The starting design was a 123-residue nanobody (VHH) that sat with its CDR2 along a strand of the target, a DUF6314 domain-containing protein from Rhodobacterales, and its CDR3 against nearby strands and loops. All structures and binding outcomes described here were computed, not measured.

Target sequence: MITLDDFAGMWRLSRHIEDALAGGTARLEGYCRFDRDGEGLLCTEGGTLTVPGQASLSAERRYLWRSDPAGIAVFFDDGRFFHRFDPNAAIPRADHDCAPDAYAVRYDFSGWPLWTAEWRVKGPRKDYVSVSQFSRRRRSPEADDRPCRD

Starting nanobody: EVQLVESGGGLVQPGRSLTLSCAASGFTVSEHMMGWYRQAPGKQRELVAAILGNLPLYADSVKGRFTISRDNAKNSIYLQMNSLRPEDTALYYCAIDKGNSVVNTKADAVEYWGQGTQVTVSS

A model of the two together, with the target as the first chain:
């Protein structure tokens, strides 16, 4: 049974974006950190967005995650509601309808602590899919302290 | 008719802050990828910050100092510029992407430009 507290801490984030309107792809490599924030969590996503043939860009955004009886509610960092999902449902999912655009997410927690979020976004000027994979932070290669044996 | 009107530029000392505003008409800011570009004398126009879906993006040179935001009720986007440096001196443009692409932030993807607002950071 997954609860809000199980998300706390540092996650490695790998995201792949396919844009049907532009016919191209982008990748984001970085992190998602959940810090204690009152009775909930502050989710900070950060990383480097790369697109073939373009200079890389830094990305950063924040969400507020809160537990409630229906599961986990997610808010933008200004407090406006974004979406809600049940992490223990067979297929955790949500919709966010911001006319004229529609946002839909599916979560997959079946490989916990590896989990994914797939966003599908469609509107008159938007048509893309974003798949994010979250895993526990790995130590840096320079910080690996596993010694060679004699 | 699409119009983009920038304001908030000026002359400031290093380390100070400015807020740029871009008021839009003839389209809805939430339906488009919008951003801020800048051009220093003798240089190419470069992306400073953009909103891609609900994801703010920043050039490495402004990361941690600048914040882009959108206010759908006012049909506007903003650039909060903190800890300004002389190398931030440029003409700043508000822009709308041609295809509203999440994967193309180059200046040649821009469909509409504002007239620009000058930012000068000088000691």
């Amino acid at each position: 049974m997954i609860t809000l507290d199980d998300f706390a801490g540092m996650w490695r984030l790998s995201r792949h974006i396919e844009d049907a309107l532009a016919g191209g792809t982008a990748r984001l490599e970085g992190y998602c950190r959940f810090d204690r924030d009152g009775e909930g969590l502050l989710c900070t996503e950060g990383g480097t967005l790369t697109v073939p043939g373009q200079a890389s860009l830094s990305a950063e955004r924040r969400y507020l995650w809160r537990s409630d009886p229906a599961g986990i509610a997610v808010f933008f960092d200004d407090g406006r509601f974004f979406h809600r999902f049940d992490p223990n449902a067979a297929i955790p999912r949500a919709d966010h309808d911001c006319a004229p655009d529609a946002y839909a997410v599916r979560y997959d927690f079946s490989g916990w602590p590896l989990w994914t979020a797939e966003w599908r976004v469609k509107g008159p000027r938007k048509d893309y899919v974003s798949v994010s994979q979250f895993s526990r932070r790995r130590r840096s290669p320079e910080a690996d302290d596993r010694p060679c044996r004699d | 008719e699409v119009q983009l009107v920038e304001s908030g530029g000026g002359l400031v000392q290093p380390g100070r802050s400015l807020t740029l505003s871009c008021a839009a008409s003839g389209f809805t800011v939430s339906e488009h990828m919008m951003g801020w570009y800048r051009q220093a004398p003798g240089k190419q126009r470069e992306l400073v910050a953009a909103i891609l879906g609900n994801l703010p993006l920043y050039a490495d040179s402004v990361k941690g100092r600048f914040t882009i935001s959108r206010d759908n009720a006012k049909n506007s986007i903003y650039l909060q510029m903190n800890s300004l440096r002389p190398e931030d001196t440029a003409l700043y443009y508000c822009a709308i992407d041609k295809g509203n692409s999440v994967v193309n932030t180059k200046a040649d993807a821009v469909e509409y430009w504002g007239q620009g607002t000058q930012v000068t950071v000088s000691s």

Residues are numbered sequentially along each chain, not by an antibody scheme. In CDR2, Y58 paired backbone to backbone with target S58, N54 hydrogen-bonded to target R61 and Y63, and L55 and L57 together covered target L49, L57, A59 and R61. In CDR3, S101, V102 and V103 gathered around target D19, while T105 and K106 met target Q54. CDR1 touched target P100, R125 and K126.

Trial 1 changed E to R at position 31 in CDR1, where the glutamate had rested against target P100. Predicted affinity was essentially unchanged, and the starting design was retained. The arginine found no lasting partner, and binder H32 lost its contact with target R125, suggesting that this position contributed little with either charge.

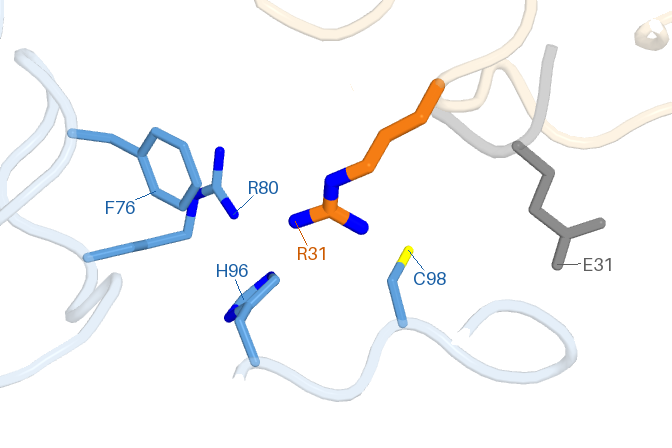
E to R at position 31, with the old binder laid onto the new pose, the old side chain in gray, the new one in orange and target F76, R80, H96 and C98 in blue. The close-ups each come from a single predicted structure, whose polar contacts are dashed; the text counts only contacts that most of the models share.

Trial 2 changed L to D at position 52 in CDR2, where the leucine had no stable contact with the target. Predicted affinity rose sharply, making this the best design so far. D52 formed a salt bridge with target K126. Binder V102 gained target L49 and let go of target D19, and binder L55 left target A59. The gain probably came from replacing an idle hydrophobic side chain with a carboxylate within reach of a positive charge.

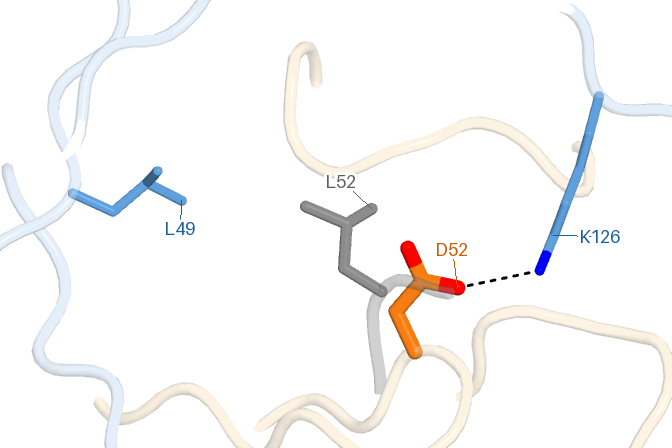
L to D at position 52, shown with target L49 and K126.

Trial 3, with D52 carried forward, changed L to M at position 57. This CDR2 leucine had lain against target L49, L57 and A59. The variant performed about equally in silico and was not kept. Methionine held target L57 and A59 but missed L49, while binder L55 picked up target A59 and binder N100 touched target K126. A flexible side chain of similar size seemed to be tolerated on this hydrophobic patch.

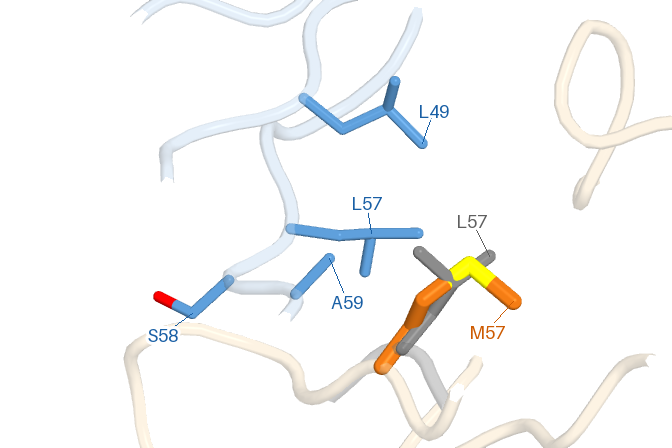
L to M at position 57, shown with target L49, L57, S58 and A59.

Trial 4 changed N to W at position 54. In the best design so far, the asparagine hydrogen-bonded to target R61 and Y63 and leaned on Y63 and F76. The substitution was predicted to weaken binding greatly and was dropped. Tryptophan spread across target R61, Y63, F76 and F82 without those hydrogen bonds. Broader aromatic contact apparently could not replace the fit of a small polar amide.

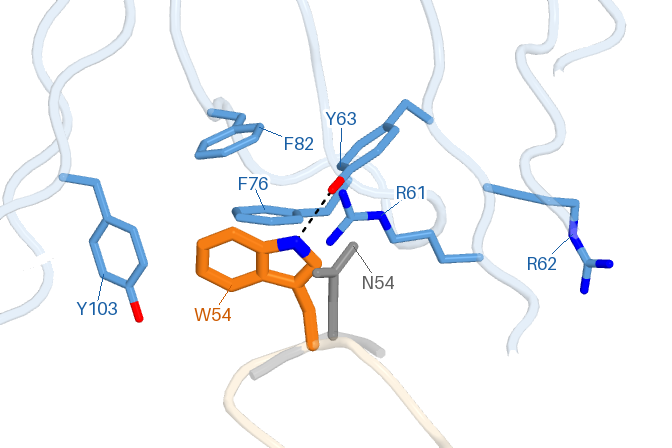
N to W at position 54, shown with target R61, R62, Y63, F76, F82 and Y103.

Trial 5 changed S to Y at position 101 in CDR3, where the serine had hydrogen-bonded to target D19. Predicted affinity fell steeply, so serine stayed. Tyrosine made no persistent contact. Binder K106 lost its hydrogen bond to the backbone of target G53, although the backbone of binder V103 gained one to target Q54. Tyrosine also carries a hydroxyl, but its ring probably placed that group too far out to serve D19.

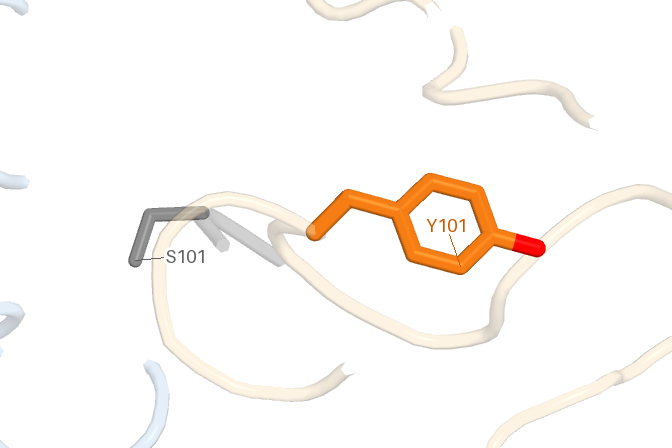
S to Y at position 101, with the old binder laid onto the new pose and no target residue near enough to be drawn.

Trial 6 changed L to Y at position 55 in CDR2, where the leucine had rested on target R61. The variant underperformed the best design so far in silico and was set aside. Tyrosine kept that contact, reached target A59 and hydrogen-bonded to target R15. These added contacts did not explain the decline.

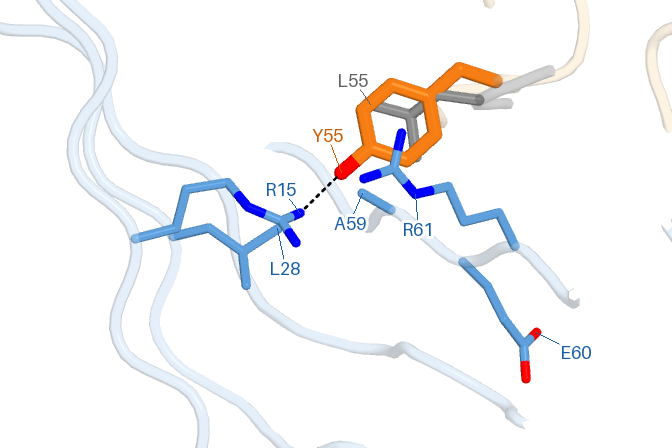
L to Y at position 55, shown with target R15, L28, A59, E60 and R61.

Trial 7 changed L to F at position 57, replacing the leucine that covered target L49, L57 and A59. Predicted affinity fell by a wide margin, and leucine was retained. Phenylalanine touched the same residues, and binder V103 added target A22. The contacts alone gave no reason, though a rigid, bulky ring may have fitted the patch less well than leucine or methionine.

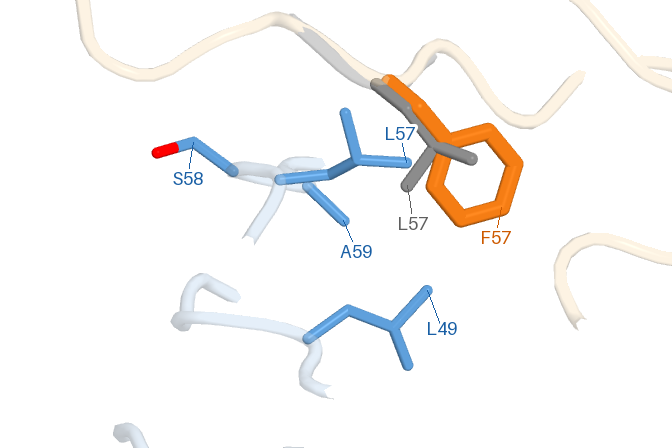
L to F at position 57, shown with target L49, L57, S58 and A59.

Trial 8 changed S to R at position 101, the serine hydrogen-bonded to target D19. This variant underperformed badly in silico and was discarded. Despite its complementary charge, arginine only grazed D19. Binder V102 came off target L49, and binder V103 came off target D19 and G24. Together with the tyrosine result, this suggested that only a short side chain could make the hydrogen bond with the loop properly seated.

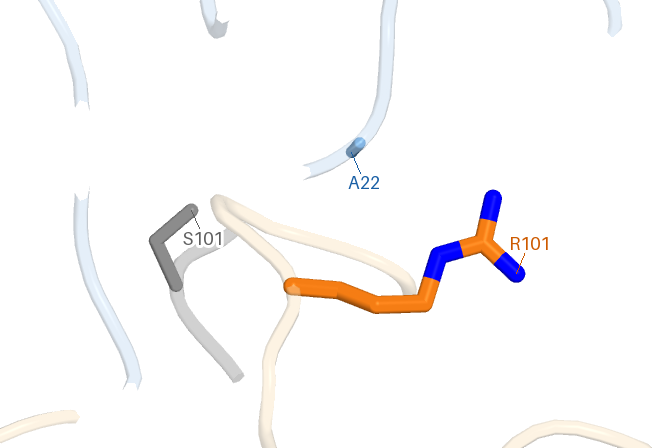
S to R at position 101, shown with target A22 and the old binder laid onto the new pose.

Trial 9 changed L to H at position 55, where the leucine lay against target R61. The substitution was predicted to weaken binding and was not adopted. Histidine stayed on R61 and hydrogen-bonded to target Y63, while binder P56 gained a backbone hydrogen bond with target E60 and binder N100 touched target K126. Again the contacts did not account for the loss. Both rings tried here were more polar than leucine, and shedding their bound water may have cost more than the new bonds returned.

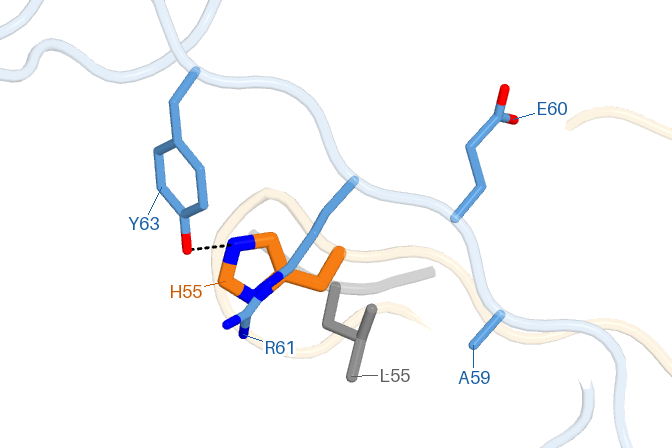
L to H at position 55, shown with target A59, E60, R61 and Y63.

Trial 10 changed H to Y at position 32 in CDR1, where the histidine had leaned on target R125. Predicted affinity rose, and the variant carrying Y32 and D52 became the best design so far. Tyrosine lay against the same arginine with no new partners. Its larger, electron-rich ring may have offered a better surface for the positively charged guanidinium group.

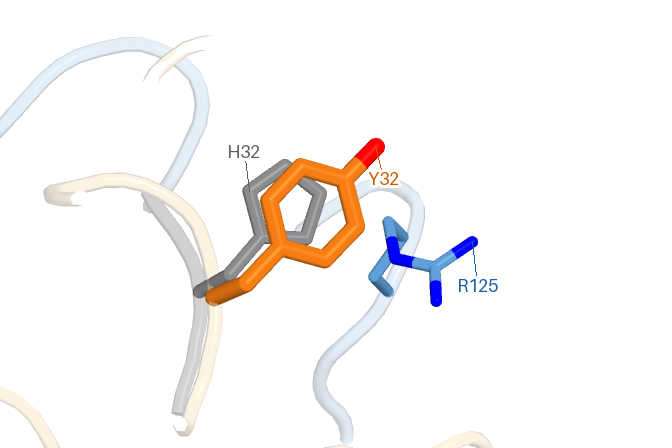
H to Y at position 32, shown with target R125.

Trial 11 changed V to P at position 102 in CDR3, where the valine had touched target L49. Binding was predicted to weaken severely, so valine stayed. Proline still touched L49, leaving the loss unexplained by contacts. Because proline restricts the backbone and removes its amide hydrogen, it may have strained the loop beside binder S101.

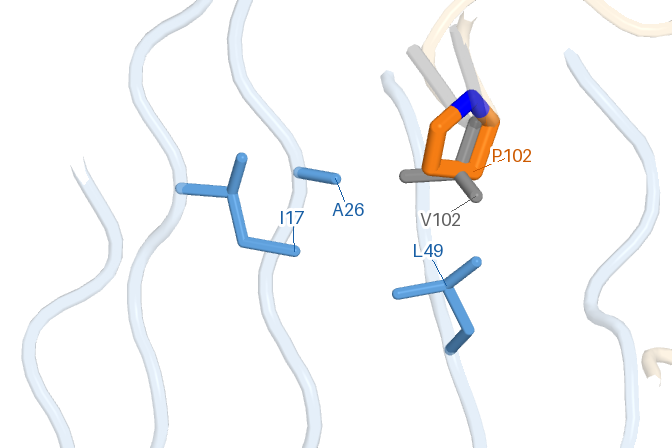
V to P at position 102, shown with target I17, A26 and L49.

Trial 12 changed Y to V at position 58, whose backbone was hydrogen-bonded to that of target S58. Predicted affinity held about level, and tyrosine was kept. Valine preserved the pairing, and binder D60 gained a hydrogen bond to target S58. The side chain probably mattered little because this position worked through its main chain.

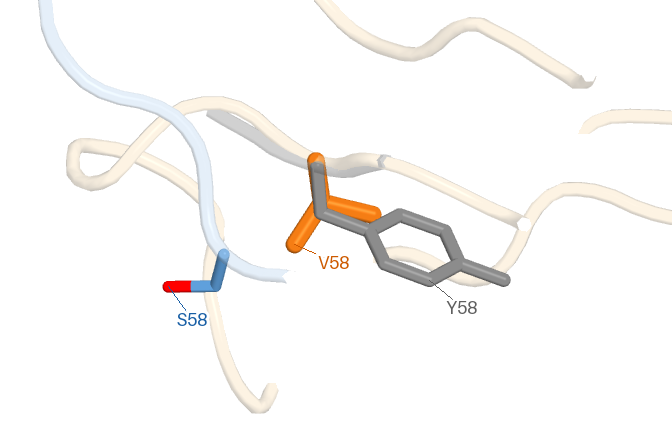
Y to V at position 58, shown with target S58.

Trial 13 changed L to Y at position 57, where the leucine sat over target L49, L57 and A59. The variant underperformed in silico and was not carried forward. Tyrosine covered the same patch and binder D60 bonded to target S58, but binder N54 lost its hydrogen bonds to target R61 and Y63. As with phenylalanine, aromatic bulk seemed a poor fit, here perhaps displacing the neighbouring part of CDR2.

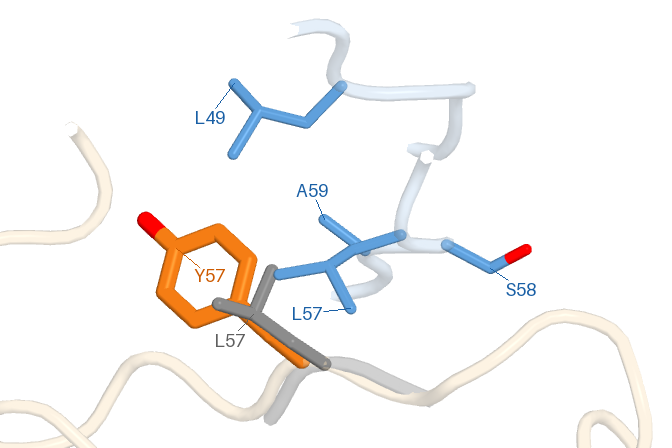
L to Y at position 57, shown with target L49, L57, S58 and A59.

Trial 14 changed P to L at position 56 in CDR2, where the proline had only brushed target S58, A59 and E60. The substitution was predicted to strengthen binding and joined Y32 and D52 in the best design so far. L56 paired backbone to backbone with target E60. Binder N54 traded its hydrogen bonds to target R61 and Y63 for packing against R61 and a bond to the backbone of target R62. Binder D60 bonded to target S58, and binder L57 left target L49. Removing proline frees an amide hydrogen and loosens the backbone, which probably helped CDR2 extend its pairing along the target strand.

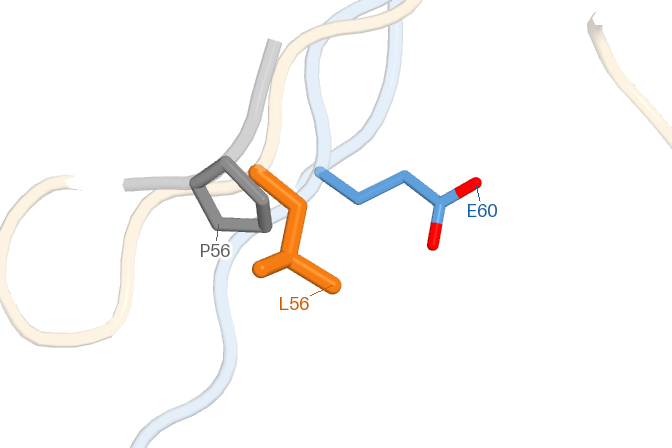
P to L at position 56, shown with target E60.

Trial 15 changed Y to F at position 58, where the tyrosine still shared a backbone hydrogen bond with target S58. Predicted affinity scarcely moved, and tyrosine remained. Phenylalanine made the same bond, suggesting that the hydroxyl was dispensable.

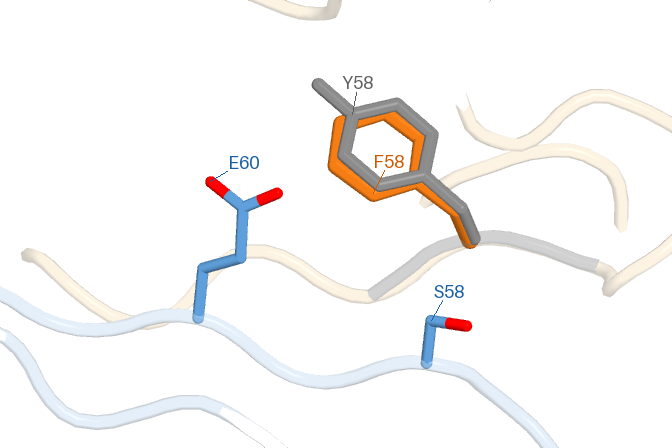
Y to F at position 58, shown with target S58 and E60.

The best design overall combined H to Y at position 32, L to D at position 52 and P to L at position 56. It far outperformed the starting design in silico, and its interface was predicted with confidence.

Final nanobody: EVQLVESGGGLVQPGRSLTLSCAASGFTVSEYMMGWYRQAPGKQRELVAAIDGNLLLYADSVKGRFTISRDNAKNSIYLQMNSLRPEDTALYYCAIDKGNSVVNTKADAVEYWGQGTQVTVSS

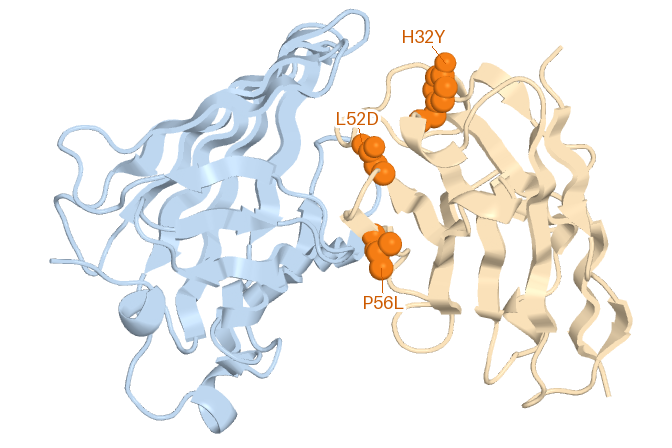
The whole final complex, with the target in pale blue, the binder in pale orange and the side chains that differ from the start as orange spheres.

Taken together, the predictions favored a binder whose CDR2 paired with target S58 and E60 through the backbone. That pairing did better with leucine than proline at binder position 56, and accepted tyrosine, phenylalanine or valine at 58. They also favored partners for the target's basic residues: an aspartate at binder position 52, which met K126 when introduced although the bridge was not evident in the final model, and a tyrosine at 32 against R125. In the final model, target R125 also formed a salt bridge with binder E111 and hydrogen bonds with the backbones of binder D97 and K98.

Elsewhere on the binder, the predictions favored small hydrogen-bonding residues at 54 and 101, leucine at 55, leucine or methionine at 57, and valine at 102. They disfavored the aromatic rings tried at 54, 55 and 57, long side chains at 101 and proline at 102, even where those kept or added contacts.